Binder substitutions at a loop and helix surface of a YqaJ domain protein

The site on this target, a YqaJ viral recombinase domain-containing protein from Eubacteriales, posed a problem of mixed chemistry. Leucines and aromatic rings lay among charged side chains and exposed loop backbone, and covering any polar group carries the cost of stripping away its water.

Target sequence: MIADKSRAFWIGASDTSYAIGNRSTASFKKWWLEKLGLRQNDISTKAMKCGNAFEHKILECIGCRKDHQILVPELHLRVNYDGDKDGTIYEVKTHKADKPFKVSKAYWRQAQVEMYAMGTKSLYIVSYALTEQEYLNYFTPIEPDRIEYHKVEYDDEFILNEYLPKLRELCGYLERGEMPR

Starting minibinder, 75 residues: LSSNEPPRVFRGTVRVEVGGLKFTLHIKFVVQGEEETAYVRATDEDGRTTAEYSAHFKHMLEEMREAVRRVVAAN

Computed backbone of the complex, before any changes:
């Protein structure tokens, strides 16, 4: 796997909690070193591979266009979102069935940036609880009745007043190869 | 021109420091026709090395482009 084509030098929608978060933490500093191409995340899990396989099947079931990337180079922003249909983004989150799904703050923030980049105010986070057997065999067909849709409302004030000012600051540090303060 | 001409390849290392942390960049820069691609591995002070990653030179951060220029100048 060539890691830099995925993550280095670009800030993604999934990075939004780091982008607006506490810069003094060890986790922020590790994340930043990855954006500079100086550190690599060593962990790739079976759950992530299984989730990717089901993601494509779920998107096909919904009828989405898949695999979209939006670049905003002046912000070093690269947004990959799972799918869209009729101007609505569908972001798929598979999870283990042992706990109910919840739209976390991190997922909510990712959704905001995806809507911003695409220029839409319509987004669903789509959850699908995977059974143990589905983790063992991710060729298992999707059961459409198990797909859950969680609408996320667009928050202009988050984007304009919280996200973009911090993102612009980070772009300066990124271009200079510096650790943010 | 690109199909008949071998690529020009530059190799070297560059030390960088970020936030008090030191890294060694192992750079291979490949120029063929209009294509300019840097292949980079970064090694920290503990010997941990990233997988090799690549980027088109024009899309790299200015600090990283300067590192590539230093490698080219050393060849």

Every structure and every effect on binding described here came from computation, not experiment. Each variant was built on the current lead, initially the starting design, and compared with it.

1. The V16G and F23R substitutions together greatly reduced predicted affinity. In the binder's strands, Phe23 had rested against target Leu33 and Leu38, while Val16 had no lasting target contact. The variant could not be placed reliably. A charge beside the leucines or a strand loosened by glycine could have been responsible.

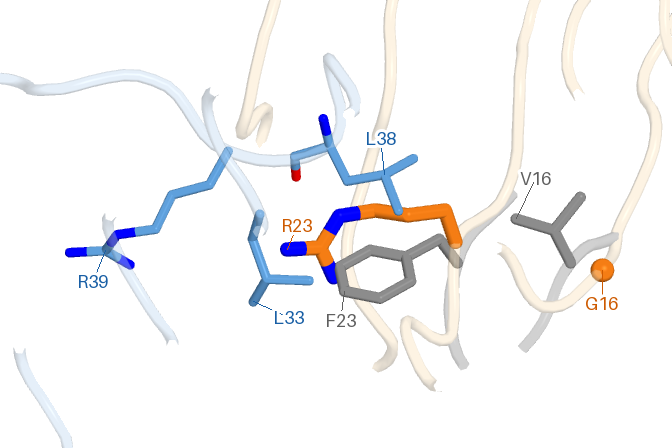
V16G and F23R overlaid on the earlier pose near target Leu33, Leu38 and Arg39, with old side chains gray, new ones orange and target residues blue. Throughout, dashed lines are the polar contacts of just the one model drawn; the description keeps to bonds found in a majority of the models.

2. After S54R and H56Y, predicted affinity was higher, and this variant became the current lead. On the binder's fourth strand, Arg54 reached target Ile2, whereas serine had lacked a steady partner. Binder position 56 made no consistent contact before or after. The new contact may have helped, but neither substitution was tested alone.

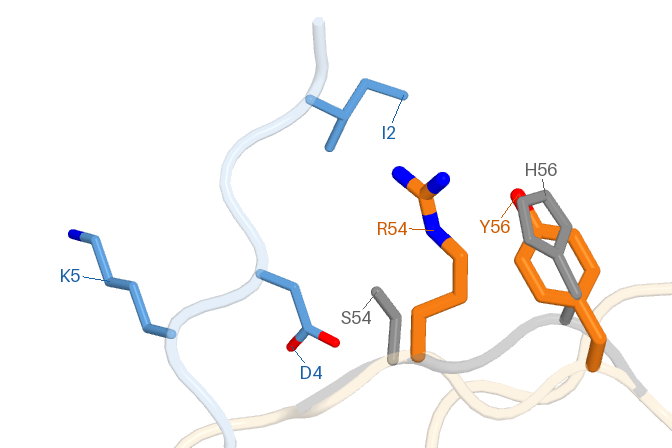
S54R and H56Y beside target Ile2, Asp4 and Lys5.

3. Against the current lead, T50K with A51N was predicted to bind far more weakly. In this binder loop, Thr50 had lain against target Arg39 and Gln40, and the Ala51 backbone had hydrogen-bonded to that glutamine. No dependable binding arrangement emerged. Lysine may have repelled the arginine, or asparagine may have distorted the loop.

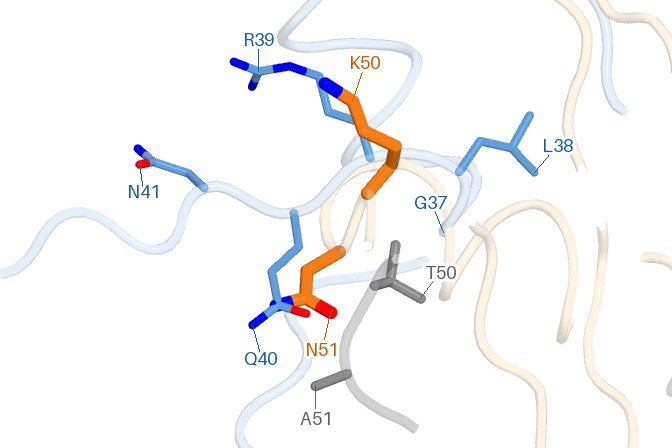
T50K and A51N overlaid on the earlier pose near target Leu38, Arg39 and Gln40.

4. With V18S present, the binder's modelled hold loosened sharply. Val18, on its first strand, had nestled among target Leu36, Leu38 and Met179, and the serine variant found no convincing position. A small hydroxyl side chain was probably a poor match for these nonpolar neighbors.

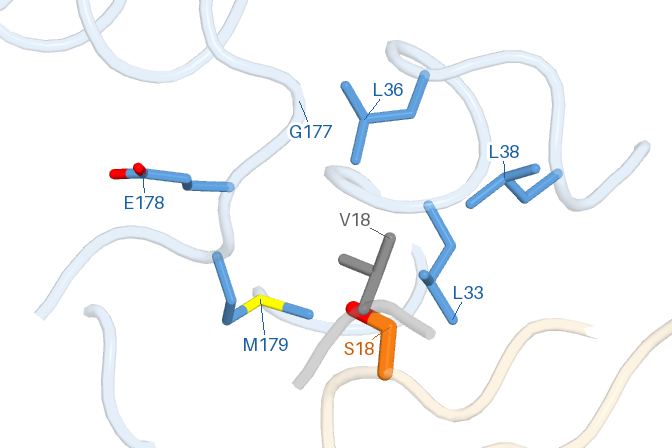
V18S overlaid on the earlier pose near target Leu36, Leu38 and Met179.

5. A42Q probably made a much worse binder, by the prediction. Ala42, on the binder's third strand, had touched target Leu38, and with glutamine the placement became uncertain. A space suited to a methyl group may have been unable to accept a long polar side chain.

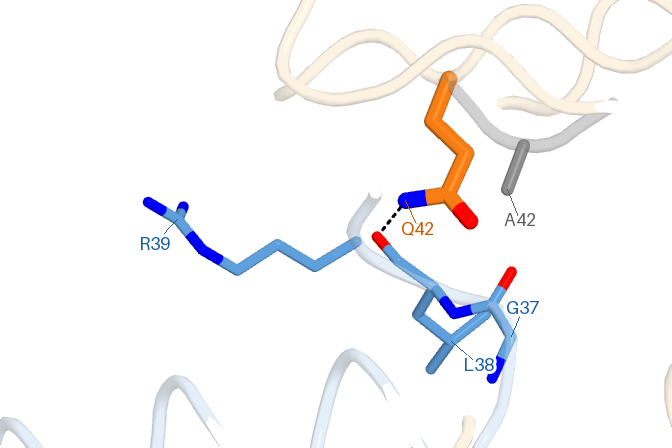
A42Q beside target Gly37, Leu38 and Arg39.

6. The V18Q substitution reduced predicted affinity. Glutamine still met target Leu36 and Leu38, and hydrogen-bonded to the backbone of target Gly177 and Met179. Binder Asp44 gained a salt bridge to target Arg39, while binder Leu61 lost target Glu175. Glutamine's longer carbon chain may explain why it fared less badly than serine, although its hydrogen bonds apparently did not repay the burial of an amide.

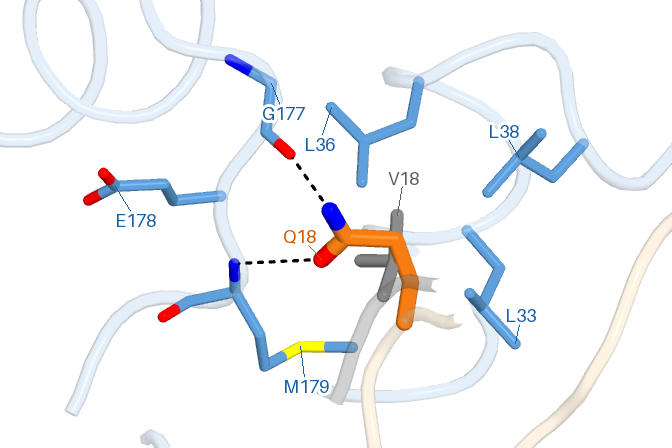
V18Q among target Leu36, Leu38, Gly177 and Met179.

7. After F23W, computed affinity was far lower. Binder Phe23 had fitted against target Leu33 and Leu38, but tryptophan yielded no trustworthy complex. Aromatic character alone seemed insufficient, perhaps because the larger ring did not fit.

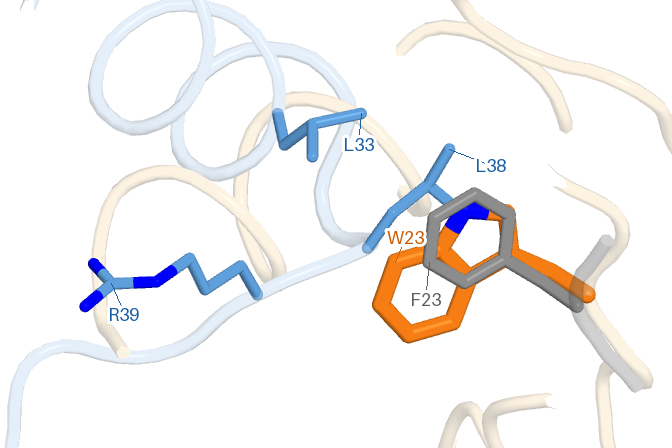
F23W overlaid on the earlier pose near target Leu33, Leu38 and Arg39.

8. Compared with the current lead, E63F was predicted to bind far more strongly, and it was carried forward. Glu63, in the binder's helix, had no stable target partner. Phenylalanine lay against target Leu36, Arg176 and Gly177 and formed a backbone-to-backbone hydrogen bond with target Glu175. The binder shifted, bringing its Val18 against target Leu33 and Glu178 and its Glu62 backbone into a hydrogen bond with target Glu175. The ring probably extended the nonpolar interface and helped seat the helix.

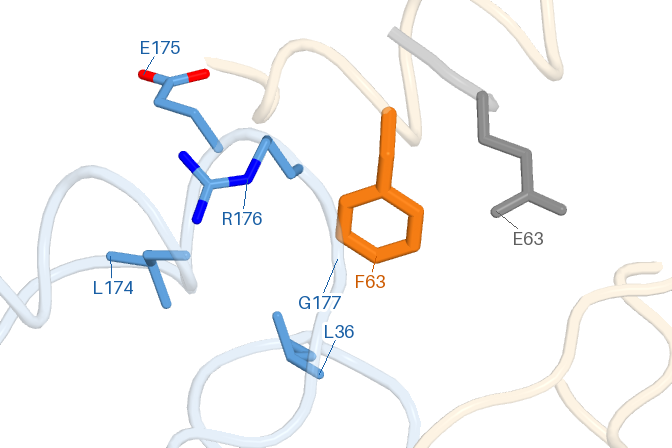
E63F beside target Leu36, Glu175, Arg176 and Gly177.

9. With L61P in place, the predicted hold tightened, giving a new current lead. This binder loop residue kept target Phe9, Leu174 and Glu175 and exchanged target Leu36 for His76. Binder Tyr53, Ala55 and His59 gained target Ala8, Phe9 and Trp10, respectively, although binder Val18 lost target Leu33. Removing the bulky leucine may have let the neighboring segment settle closer.

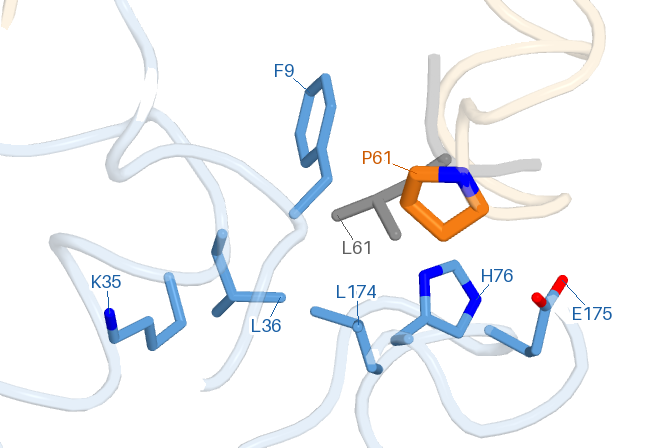
L61P among target Phe9, His76, Leu174 and Glu175.

10. T50N was probably a neutral change in predicted binding and was not kept. Threonine's packing against target Arg39 and Gln40 gave way to a hydrogen bond between the asparagine and Gln40 backbones. Binder Ala51 lost its own hydrogen bond but settled against target Leu38, Arg39 and Gln40, apparently an even trade.

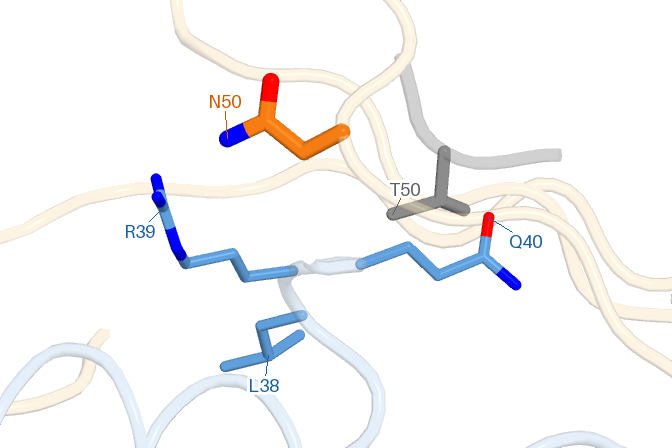
T50N beside target Leu38, Arg39 and Gln40.

11. The A55F and M60K substitutions reduced modelled affinity. Both positions still contacted target Phe9, now joined by binder Phe63, and the lysine formed a salt bridge with target Asp4. However, binder Val18, Tyr53 and His59 lost target Gly177, Ala8 and Trp10, respectively. Those losses may have outweighed the salt bridge, and either substitution could have caused them.

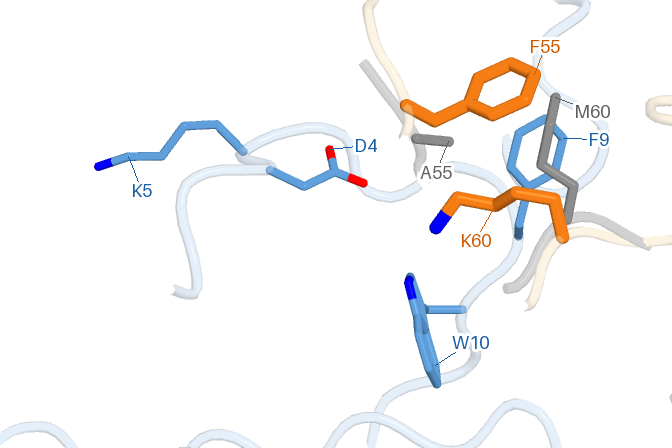
A55F and M60K near target Asp4, Phe9 and Trp10.

12. After R54K, predicted affinity was about the same, and the current lead stayed. Binder Arg54 had leaned on target Ile2, whereas lysine only grazed target Ile2 and Asp4. Close packing here therefore seemed to contribute little.

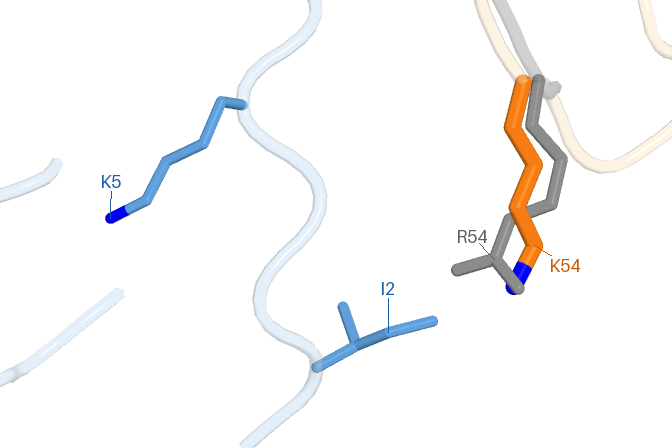
R54K beside target Ile2 and Lys5.

13. Set against the current lead, R54Q with P61G was roughly equivalent in predicted binding and was not adopted. Glutamine merely brushed target Ile2 and Ser6, and glycine kept only faint contact with proline's partners. Binder Thr50 gained hydrogen bonds to the backbone of target Leu38 and Gln40, while binder Ala51 lost its bond to the latter. The proline ring appeared dispensable, at least in this pairing.

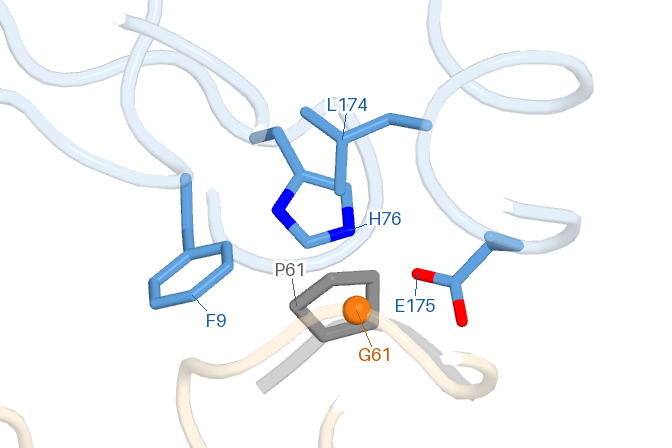
P61G among target Phe9, His76, Leu174 and Glu175.

14. With G19V present, the modelled hold was essentially unchanged, so glycine stayed. Valine in this binder loop turned a glancing contact with target Met179 into a firm one. Among other rearrangements, binder Val18 lost target Gly177 and Glu178, and binder Phe23 lost target Leu33, which may have cancelled the gain.

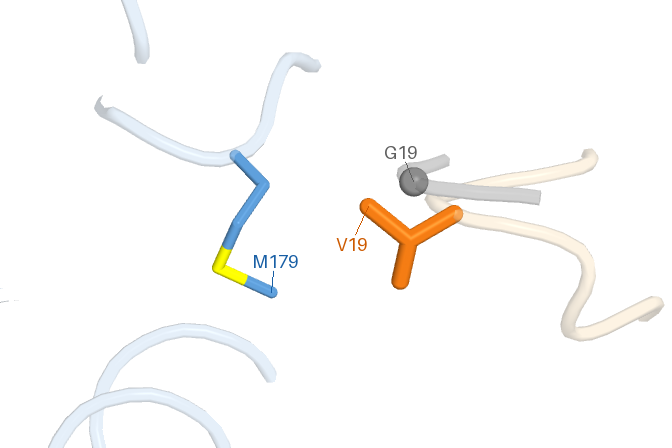
G19V beside target Met179.

15. M64Y was computed to be a probable step down in affinity. Met64, in the binder's helix, had contacted target Phe9. Tyrosine kept that contact, reached target Leu36 and hydrogen-bonded to the backbone of target Leu36 and Gly37. Meanwhile, binder Val18 lost target Gly177, and the binder's Thr50 loop rearranged its contacts. The local gains did not explain the decline, though the rigid ring may have strained the fit.

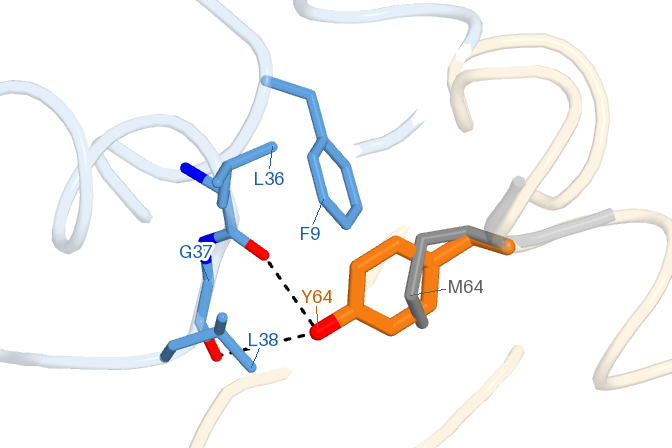
M64Y beside target Phe9, Leu36, Gly37 and Leu38.

16. The A55L and M64E substitutions lowered predicted affinity. Both positions remained against target Phe9, but binder Val18 lost target Gly177 and Glu178, and binder Thr50 traded contact with target Arg39 for backbone hydrogen bonds nearby. Crowding by leucine and a carboxylate beside a nonpolar ring were both plausible causes.

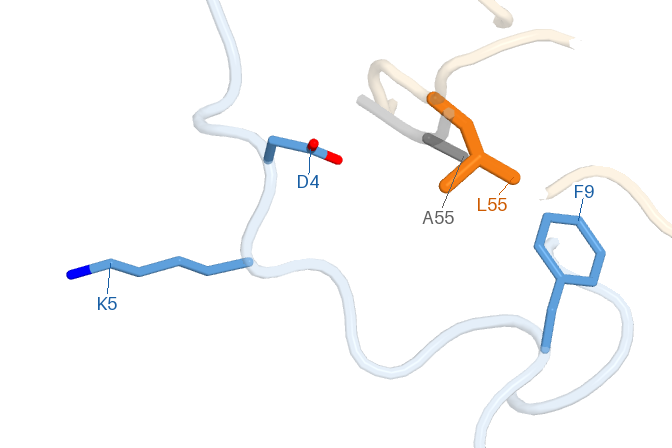
A55L near target Asp4, Lys5 and Phe9.

17. After Y53D, computed affinity was about the same, and the current lead was retained. Tyr53, on the binder's fourth strand, had covered target Ala8, Phe9 and Gly37 and hydrogen-bonded to that glycine's backbone. Aspartate instead hydrogen-bonded to target Ser6 and Gln40, while the binder's Thr50 loop again changed contacts. The new polar interactions may have compensated for the missing ring.

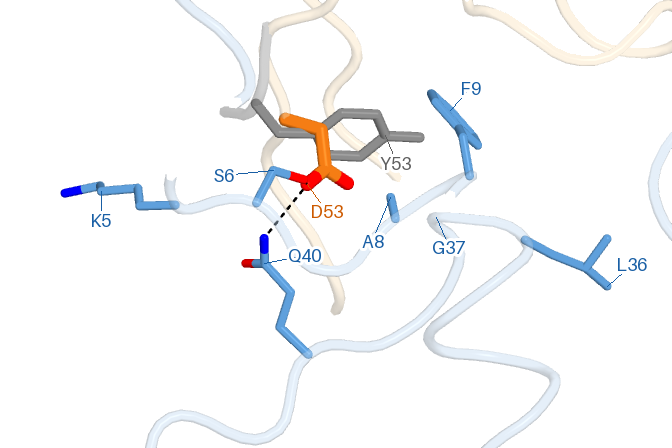
Y53D among target Ser6, Ala8, Phe9, Gly37 and Gln40.

The best design overall was variant 9, carrying S54R, H56Y, L61P and E63F. It had a confidently modelled interface and was predicted to bind far more strongly than the starting design.

Final sequence: LSSNEPPRVFRGTVRVEVGGLKFTLHIKFVVQGEEETAYVRATDEDGRTTAEYRAYFKHMPEFMREAVRRVVAAN

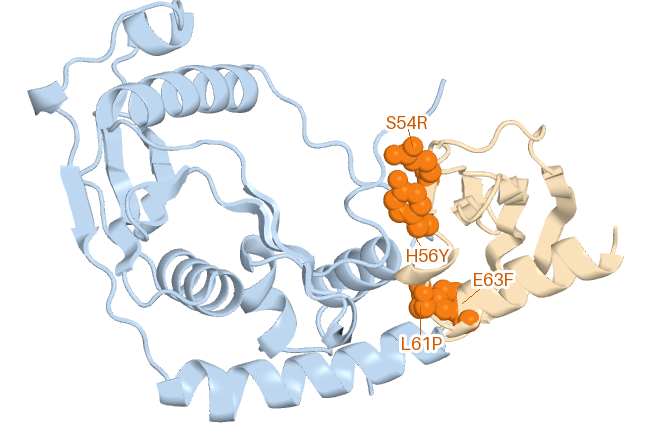
The whole final complex, with the target pale blue, the binder pale orange and side chains that differ from the start as orange spheres.

The predictions favored a closely fitted nonpolar surface over target Leu33, Leu36 and Leu38. On the binder, this meant valine at 18, phenylalanine at 23, a small alanine at 42 and phenylalanine at 63, which brought the largest gain. Around target Phe9, they favored proline over leucine at binder position 61, with glycine tolerated in one pairing. They also supported keeping binder Ala55, Met60 and Met64, although the first two were changed only in pairs. Hydrogen bonds from the binder's backbone to target Gln40 and Glu175 flanked this core, and binder positions 19, 50, 53 and 54 each accepted another side chain without clear benefit. The binder changes to avoid, by these predictions, were polar residues at 18, glutamine at 42, tryptophan at 23, tyrosine at 64 and the paired T50K and A51N. Extra hydrogen bonds or salt bridges did not rescue variants that appeared to disturb the nonpolar fit.